The target is the immunity protein Imm1 from Actinomycetes.

Target sequence: MSREPVLRATSESGDVILDPSEDALFMMFEDLEAGDSTYLIVESLTDATGQTYAQSARNDDGTYIVEYRDGRPDRHFGADAQDMRTAHSLIAGWACEIPGWREDVTWRPVSF

Starting nanobody, numbered sequentially along the chain: EVQLVESGGGLVQAGGSLRLSCVASGITRNLYYMAWYRQPPGNERDWVATIHFANIEYADSVKGRFTVSRDNAKNTLYLQMNSLEPEDTATYYCWDDYADIWGQGTLVTVSS

Predicted structure:
Amino acid sequence: MSREPVLRATSESGDVILDPSEDALFMMFEDLEAGDSTYLIVESLTDATGQTYAQSARNDDGTYIVEYRDGRPDRHFGADAQDMRTAHSLIAGWACEIPGWREDVTWRPVSF
Amino acid sequence: EVQLVESGGGLVQAGGSLRLSCVASGITRNLYYMAWYRQPPGNERDWVATIHFANIEYADSVKGRFTVSRDNAKNTLYLQMNSLEPEDTATYYCWDDYADIWGQGTLVTVSS
């Protein structure tokens, strides 16, 4: 493992975590659930373009929007997760490269 | 229930600056995806800028002159407009993706 960080997780509340564990990401999701933060973002630091990241926010109805960008603005996808644990599983799967996160929900393209 | 109210419009000389505000009410915490549009007199509504989580995109015609910012504690989206030109004359609207609603607009008139 490189000693240089490869991921940076940030929240709207100002928290910054380098190379977050699954548990660290879960705690950030708990902040969203409690209303202490509005969103979180996990960025790949090995992509100098800044175009590789995943992010989530809690909707008022208790569902979560989960999005990821796969290296280019035209490769941006979103899904609704039914609850915090599903949203966490998707973000942690993306961040920690755990197989299955792409297949666990139906991703839809997001245009800007 | 959910409402967006724009303010800050007015008459300004070319080269001047204005700051528009869009205050959201009835939304508890989902200001992660919002946009500014404008409708010049007698013309169609044109996209100006989008804020999506931490990502901000601008129309080419306003890049470098306009800046979007957000204050989630006040449920407010801002548009700072600098170096205004007569072609910036329009009614400016904010839009929220979660509720799919528009504000009523605020008129900006830029004189020679």
């Amino acid at each position: 493992m490189s000693r240089e960080p490869v991921l940076r997780a940030t929240s709207e509340s100002g928290d910054v975590i380098l190379d977050p564990s699954e548990d660290a990401l879960f705690m950030m999701f708990e902040d969203l659930e409690a209303g202490d933060s509005t969103y979180l973002i996990v960025e790949s630091l090995t992509d100098a373009t800044g175009q590789t990241y995943a992010q989530s926010a809690r909707n008022d109805d208790g569902t979560y929007i989960v999005e990821y960008r796969d290296g280019r603005p035209d490769r941006h996808f979103g899904a609704d997760a039914q609850d915090m644990r599903t949203a966490h599983s998707l973000i942690a799967g993306w961040a920690c490269e755990i197989p299955g996160w792409r297949e666990d929900v139906t991703w839809r393209p997001v245009s800007f | 229930e959910v409402q967006l109210v724009e303010s800050g419009g007015g008459l300004v000389q070319a080269g001047g600056s204005l700051r528009l505000s869009c205050v959201a009410s009835g939304i508890t915490r989902n200001l992660y995806y919002m946009a500014w549009y404008r409708q010049p007199p007698g013309n169609e509504r044109d996209w100006v800028a989008t804020i999506h989580f931490a990502n901000i995109e601008y129309a080419d015609s306003v890049k470098g002159r306009f800046t979007v910012s957000r204050d989630n504690a006040k449920n407010t989206l801002y548009l700072q407009m600098n170096s205004l030109e007569p072609e910036d004359t329009a009614t400016y609207y904010c839009w929220d993706d979660y509720a799919d609603i528009w504000g009523q607009g605020t008129l900006v008139t830029v004189s020679s």

All structures and binding outcomes described here are computed predictions, and none has been measured.

The first candidate, R29N, ranks higher than the starting design. The binder's Arg29, in CDR1, lies against the target's Arg58, placing like charges together. Asn29 instead hydrogen-bonds through its backbone to the target's Asp60, which the binder's Ile27 and Thr28 now also reach. Relief of repulsion probably lets the loop settle, and this design becomes the incumbent.

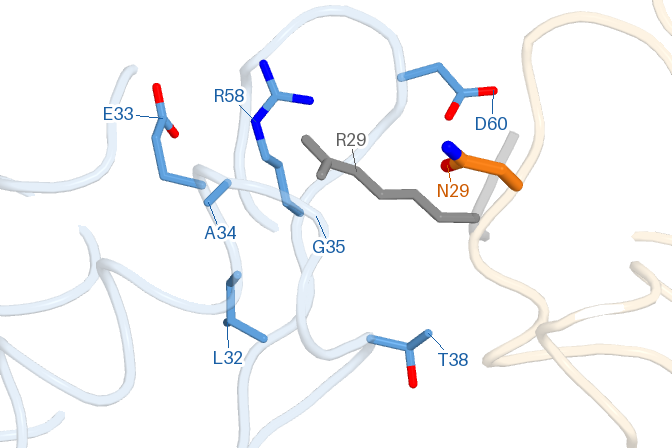
R29N near the target's Arg58 and Asp60, with the old side chain gray, the new one orange and target residues blue. These views use one predicted model apiece and draw its polar contacts as dashes; the description keeps to bonds found in a majority of the models.

N29A, at the same position, ranks lower. Alanine keeps the backbone hydrogen bond to the target's Asp60, so the contacts do not explain the drop. Asn29 stays.

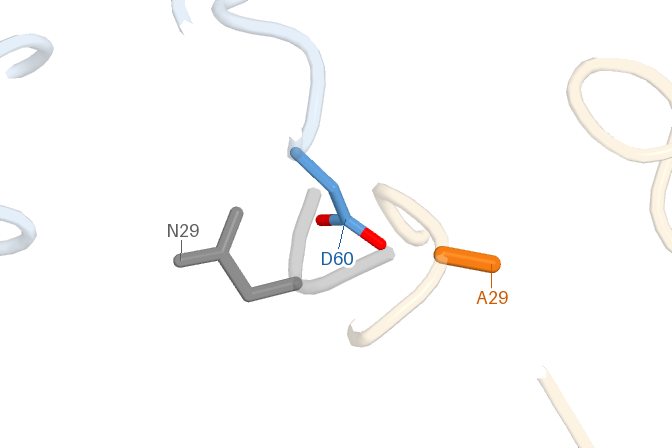
N29A beside the target's Asp60, with the old binder laid onto the new pose.

With Y32L in CDR1, the ranking is about unchanged. The binder's Tyr32 rests on the target's Ala57 and Ile65 and hydrogen-bonds to its Asn59, whereas leucine only grazes this area. New contacts from the binder's Tyr33 to the target's Ile65 and Glu67 may compensate. The incumbent keeps Tyr32.

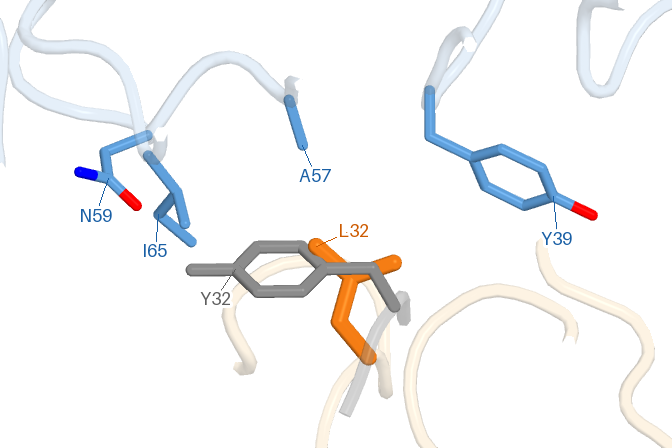
Y32L among the target's Tyr39, Ala57, Asn59 and Ile65.

The next candidate combines N55R in CDR2 with D97Y in CDR3 and ranks far higher. Neither original residue has a lasting contact with the target. Arg55 forms a salt bridge with the target's Glu43 and leans on its Tyr53, while Tyr97 covers the target's Val110 and Ser111 and hydrogen-bonds to the Ser111 backbone. These gains appear to outweigh some lost CDR1 contacts with the target's Asp60. The credit cannot be divided from this comparison, and both mutations enter the incumbent.

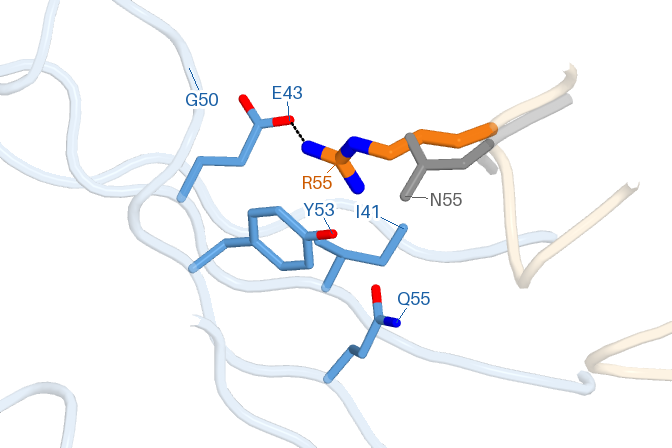
N55R with the target's Glu43, Tyr53 and Gln55.

Y32K ranks lower than this new incumbent. The binder's Tyr32 now lies against the target's Thr38, Tyr39 and Ala57 and hydrogen-bonds to the Thr38 backbone. Lysine touches the same residues and also bonds to Thr38, so the cost may come from bringing a positive charge near the target's Arg58.

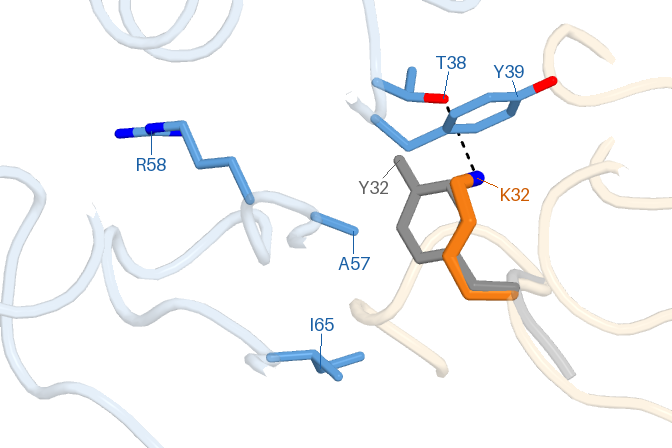
Y32K near the target's Thr38, Tyr39, Ala57 and Arg58.

A54Y, in CDR2, ranks far lower. The binder's small Ala54 sits against the target's Tyr39, while tyrosine reaches instead to the target's Ile41 and hydrogen-bonds to its Glu43. An added bond need not help: the ring may be too bulky here, or may disturb the neighbouring salt bridge.

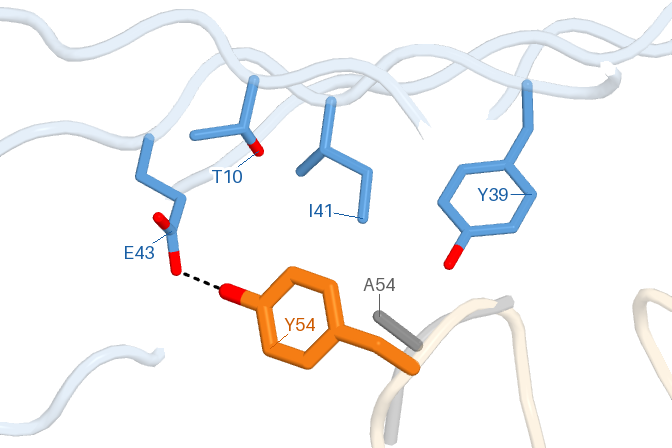
A54Y with the target's Tyr39, Ile41 and Glu43.

Together, Y33F in CDR1 and Y97M in CDR3 give a candidate that ranks lower. Phe33 preserves the ring contacts with the target's Val110 and Phe112 but has no hydroxyl to bond to the backbone of its Ser111. Met97 merely brushes Ser111, giving up the packing and hydrogen bond of Tyr97. From this pair alone, either loss could be responsible.

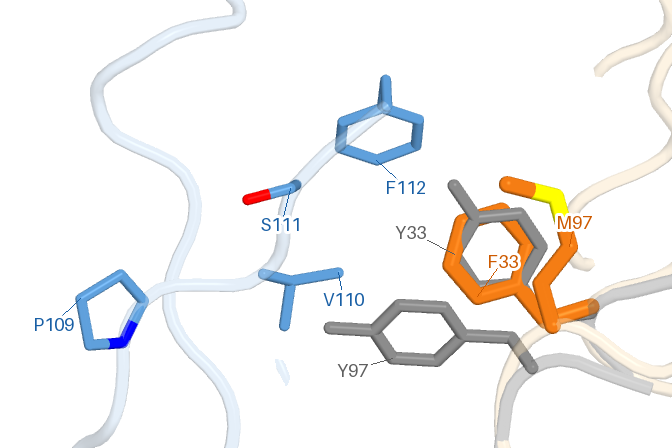
Y33F and Y97M along the target's Pro109 to Phe112.

Pairing Y33W with A54T ranks far lower. Trp33 still meets the target's Val110 and Phe112 but loses the bond to its Ser111 backbone, and the binder's Tyr97 loses its packing against that loop. Thr54 adds the target's Ile41 to alanine's contact with Tyr39. Both replacements are larger, so crowding is plausible, though neither can be singled out.

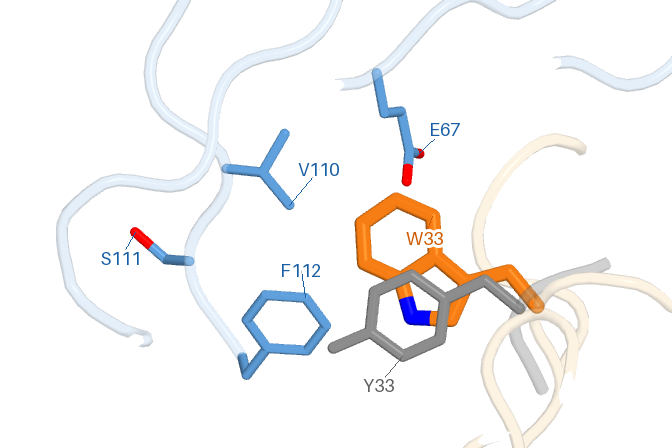
Y33W with the target's Glu67, Val110, Ser111 and Phe112.

On its own, Y97T ranks far lower. Threonine makes no stable contact where tyrosine spans the target's Val110 and Ser111. The binder's Tyr33 also leaves those residues for the target's Ile65 and Glu67. This suggests that the large ring at position 97 both holds the target loop and helps keep Tyr33 against it.

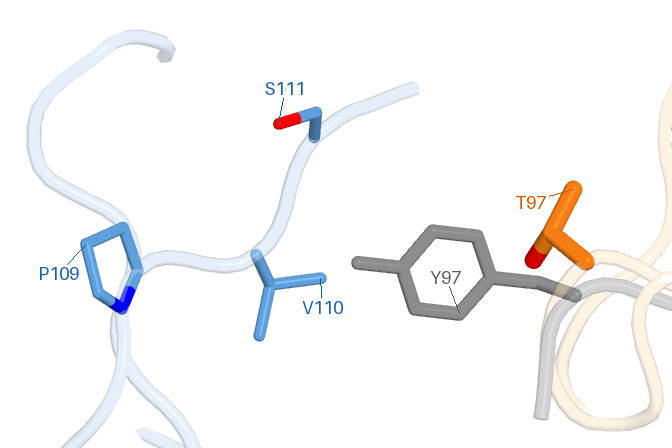
Y97T beside the target's Pro109, Val110 and Ser111.

One position along CDR3, Y98G ranks lower. In the incumbent, Tyr98 rests against the target's Ile65 and hydrogen-bonds to its Glu67. Glycine has no side chain to do either, and the binder's Tyr97 loses its hold on the target's Ser111, perhaps because CDR3 becomes more flexible.

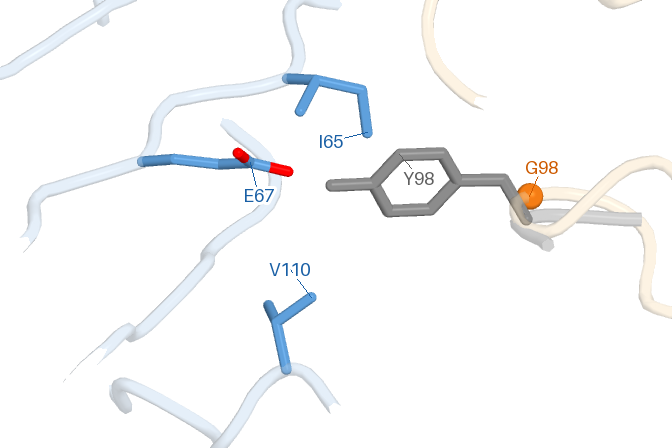
Y98G near the target's Ile65, Glu67 and Val110.

A candidate carrying I27Y in CDR1 and F53N in CDR2 ranks far lower. Its complex cannot be modelled reliably, so there are no new contacts to interpret. In the incumbent, Ile27 only skims the target's Asp60, whereas Phe53 spreads across the target's Tyr39, Gln55, Ser56, Ala57 and Glu67. Losing that ring is the likelier cause, although the pair does not isolate it.

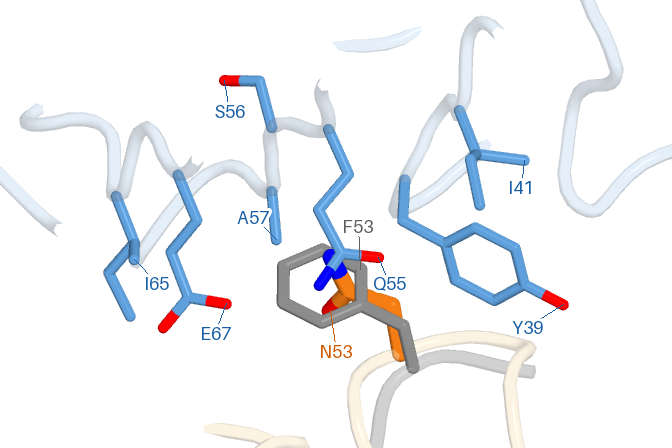
F53N with the target's Tyr39, Gln55, Ser56, Ala57 and Glu67.

Y32Q ranks higher and becomes the incumbent. Where tyrosine bonds to the backbone of the target's Thr38, glutamine makes its own hydrogen bond to that residue and stays against Tyr39 and Ala57. The binder's Thr28 gains packing against the target's Asp60, and Phe53 trades the target's Glu67 for the hydrophobic Ile65. Lysine makes similar contacts at position 32 yet ranks lower, so glutamine's advantage may be that it is slender and polar without being charged.

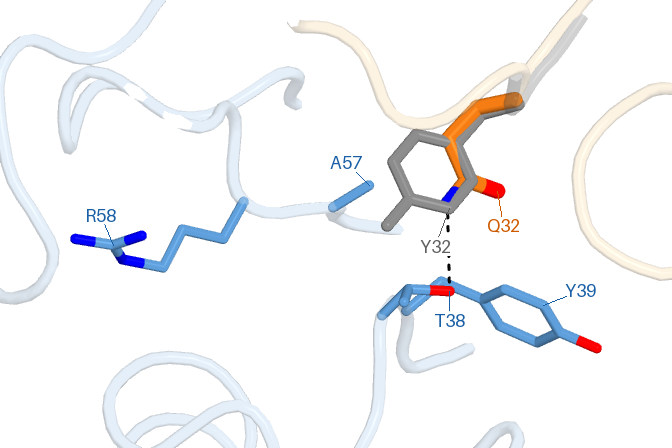
Y32Q among the target's Thr38, Tyr39, Ala57 and Arg58.

Y33F, now alone, ranks about level with the incumbent and is not carried forward. The ring still contacts the target's Val110 and Phe112, and losing the hydrogen bond to its Ser111 backbone costs little. That points to Y97M as the main liability in the earlier pair, although the binder's position 32 has changed since.

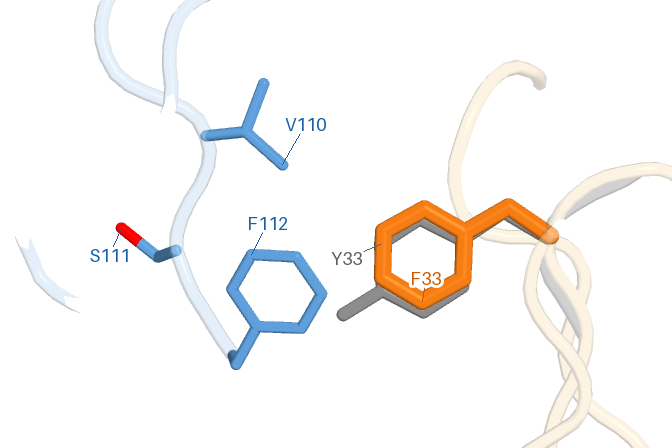
Y33F beside the target's Val110, Ser111 and Phe112.

I27H makes no real difference to the ranking. Histidine, like isoleucine, has only a glancing contact with the target's Asp60, while the binder's Thr28 exchanges packing for hydrogen bonding with that residue. Ile27 is retained.

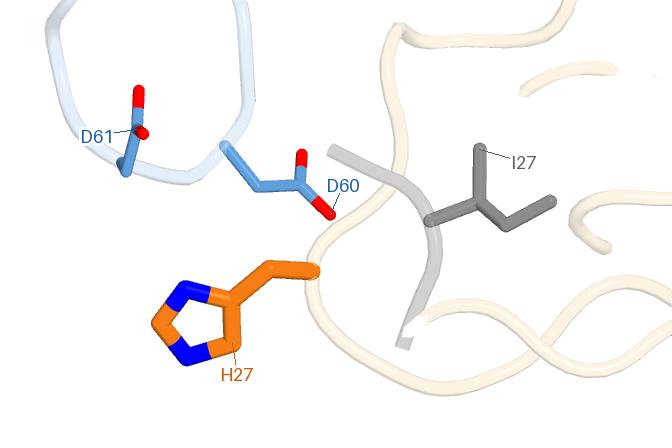
I27H near the target's Asp60 and Asp61, with the old binder laid onto the new pose.

With F53L, the design ranks far lower. Leucine keeps the target's Gln55 and Ile65 and picks up Glu67, but loses Tyr39, Ser56 and Ala57. In CDR1, hydrogen bonds to the backbone of the target's Arg58 and Asp60 also disappear. Hydrophobicity alone seems insufficient, and the broad, flat ring probably seats the binder on these strands.

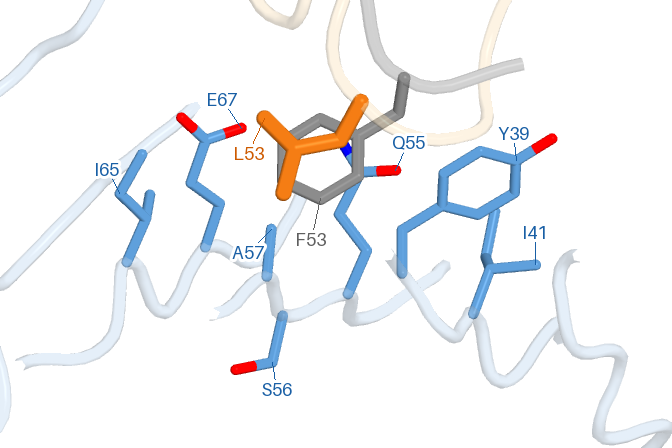
F53L with the target's Tyr39, Gln55, Ser56, Ala57 and Ile65.

I27R ranks about the same as the incumbent. Isoleucine hardly reaches the target's Asp60, whereas arginine forms a salt bridge with its Asp61. A charge pair at the rim of an interface may gain little because water competes for both partners. The mutation is not kept.

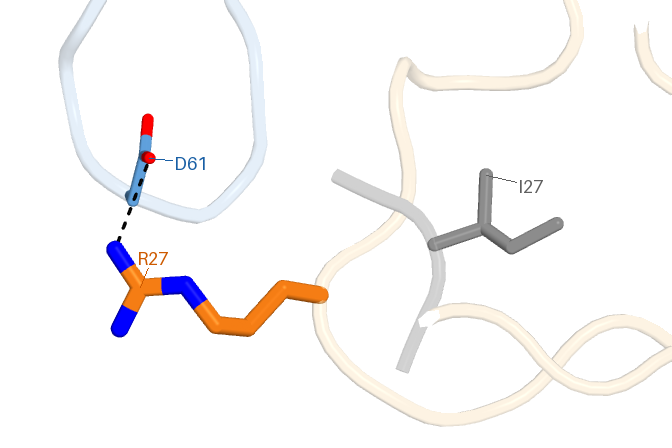
I27R beside the target's Asp61, with the old binder laid onto the new pose.

Y98K ranks far lower. Lysine gives up tyrosine's contacts with the target's Ile65 and Glu67 for a salt bridge with its Asp80. The binder's Gln32 also loses its bond to the target's Thr38, and Tyr33 slips off the target's Val110. The new charge pair apparently cannot repay this wider disruption.

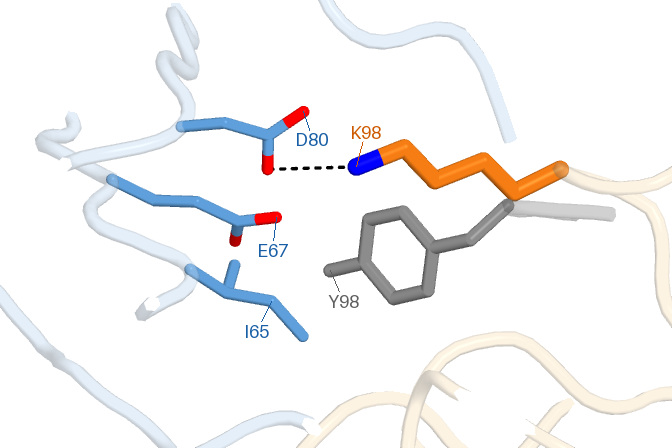
Y98K with the target's Ile65, Glu67 and Asp80.

The best design overall carries R29N, Y32Q, N55R and D97Y. It ranks far higher than the start, and its interface is predicted with confidence.

Final sequence: EVQLVESGGGLVQAGGSLRLSCVASGITNNLQYMAWYRQPPGNERDWVATIHFARIEYADSVKGRFTVSRDNAKNTLYLQMNSLEPEDTATYYCWDYYADIWGQGTLVTVSS

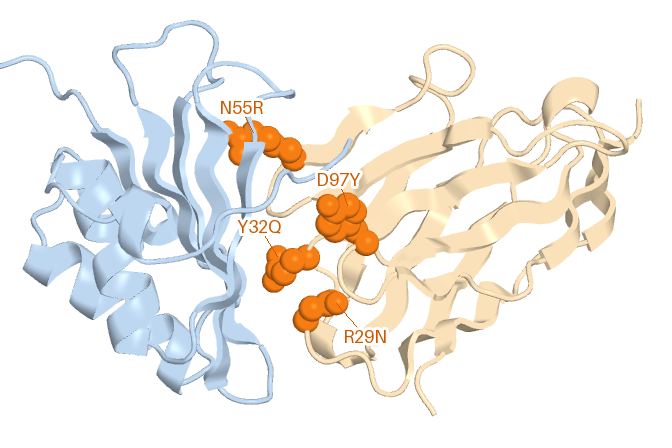
The whole final complex, with the target pale blue, the binder pale orange and side chains that differ from the start as orange spheres.

Against Imm1, the predictions favor an aromatic core with polar contacts around it. The binder's Phe53 covers the target's strands around Tyr39 and Gln55 to Ala57, and its Tyr98 meets the target's Ile65 and Glu67. The target's Val110 to Phe112 loop is best served by tyrosine at binder position 97 and either tyrosine or phenylalanine at 33. Around this core, the favored binder has Arg55 facing the target's Glu43, a small alanine at 54, and neutral amides at 29 and 32, while position 27 tolerates histidine or arginine without benefit.

The predictions disfavor positive charge at binder positions 29 and 32, near the target's Arg58, as well as bulk at 54 and loss of the rings at 53, 97 or 98. A new hydrogen bond or salt bridge does not by itself improve predicted binding, especially when it displaces existing packing.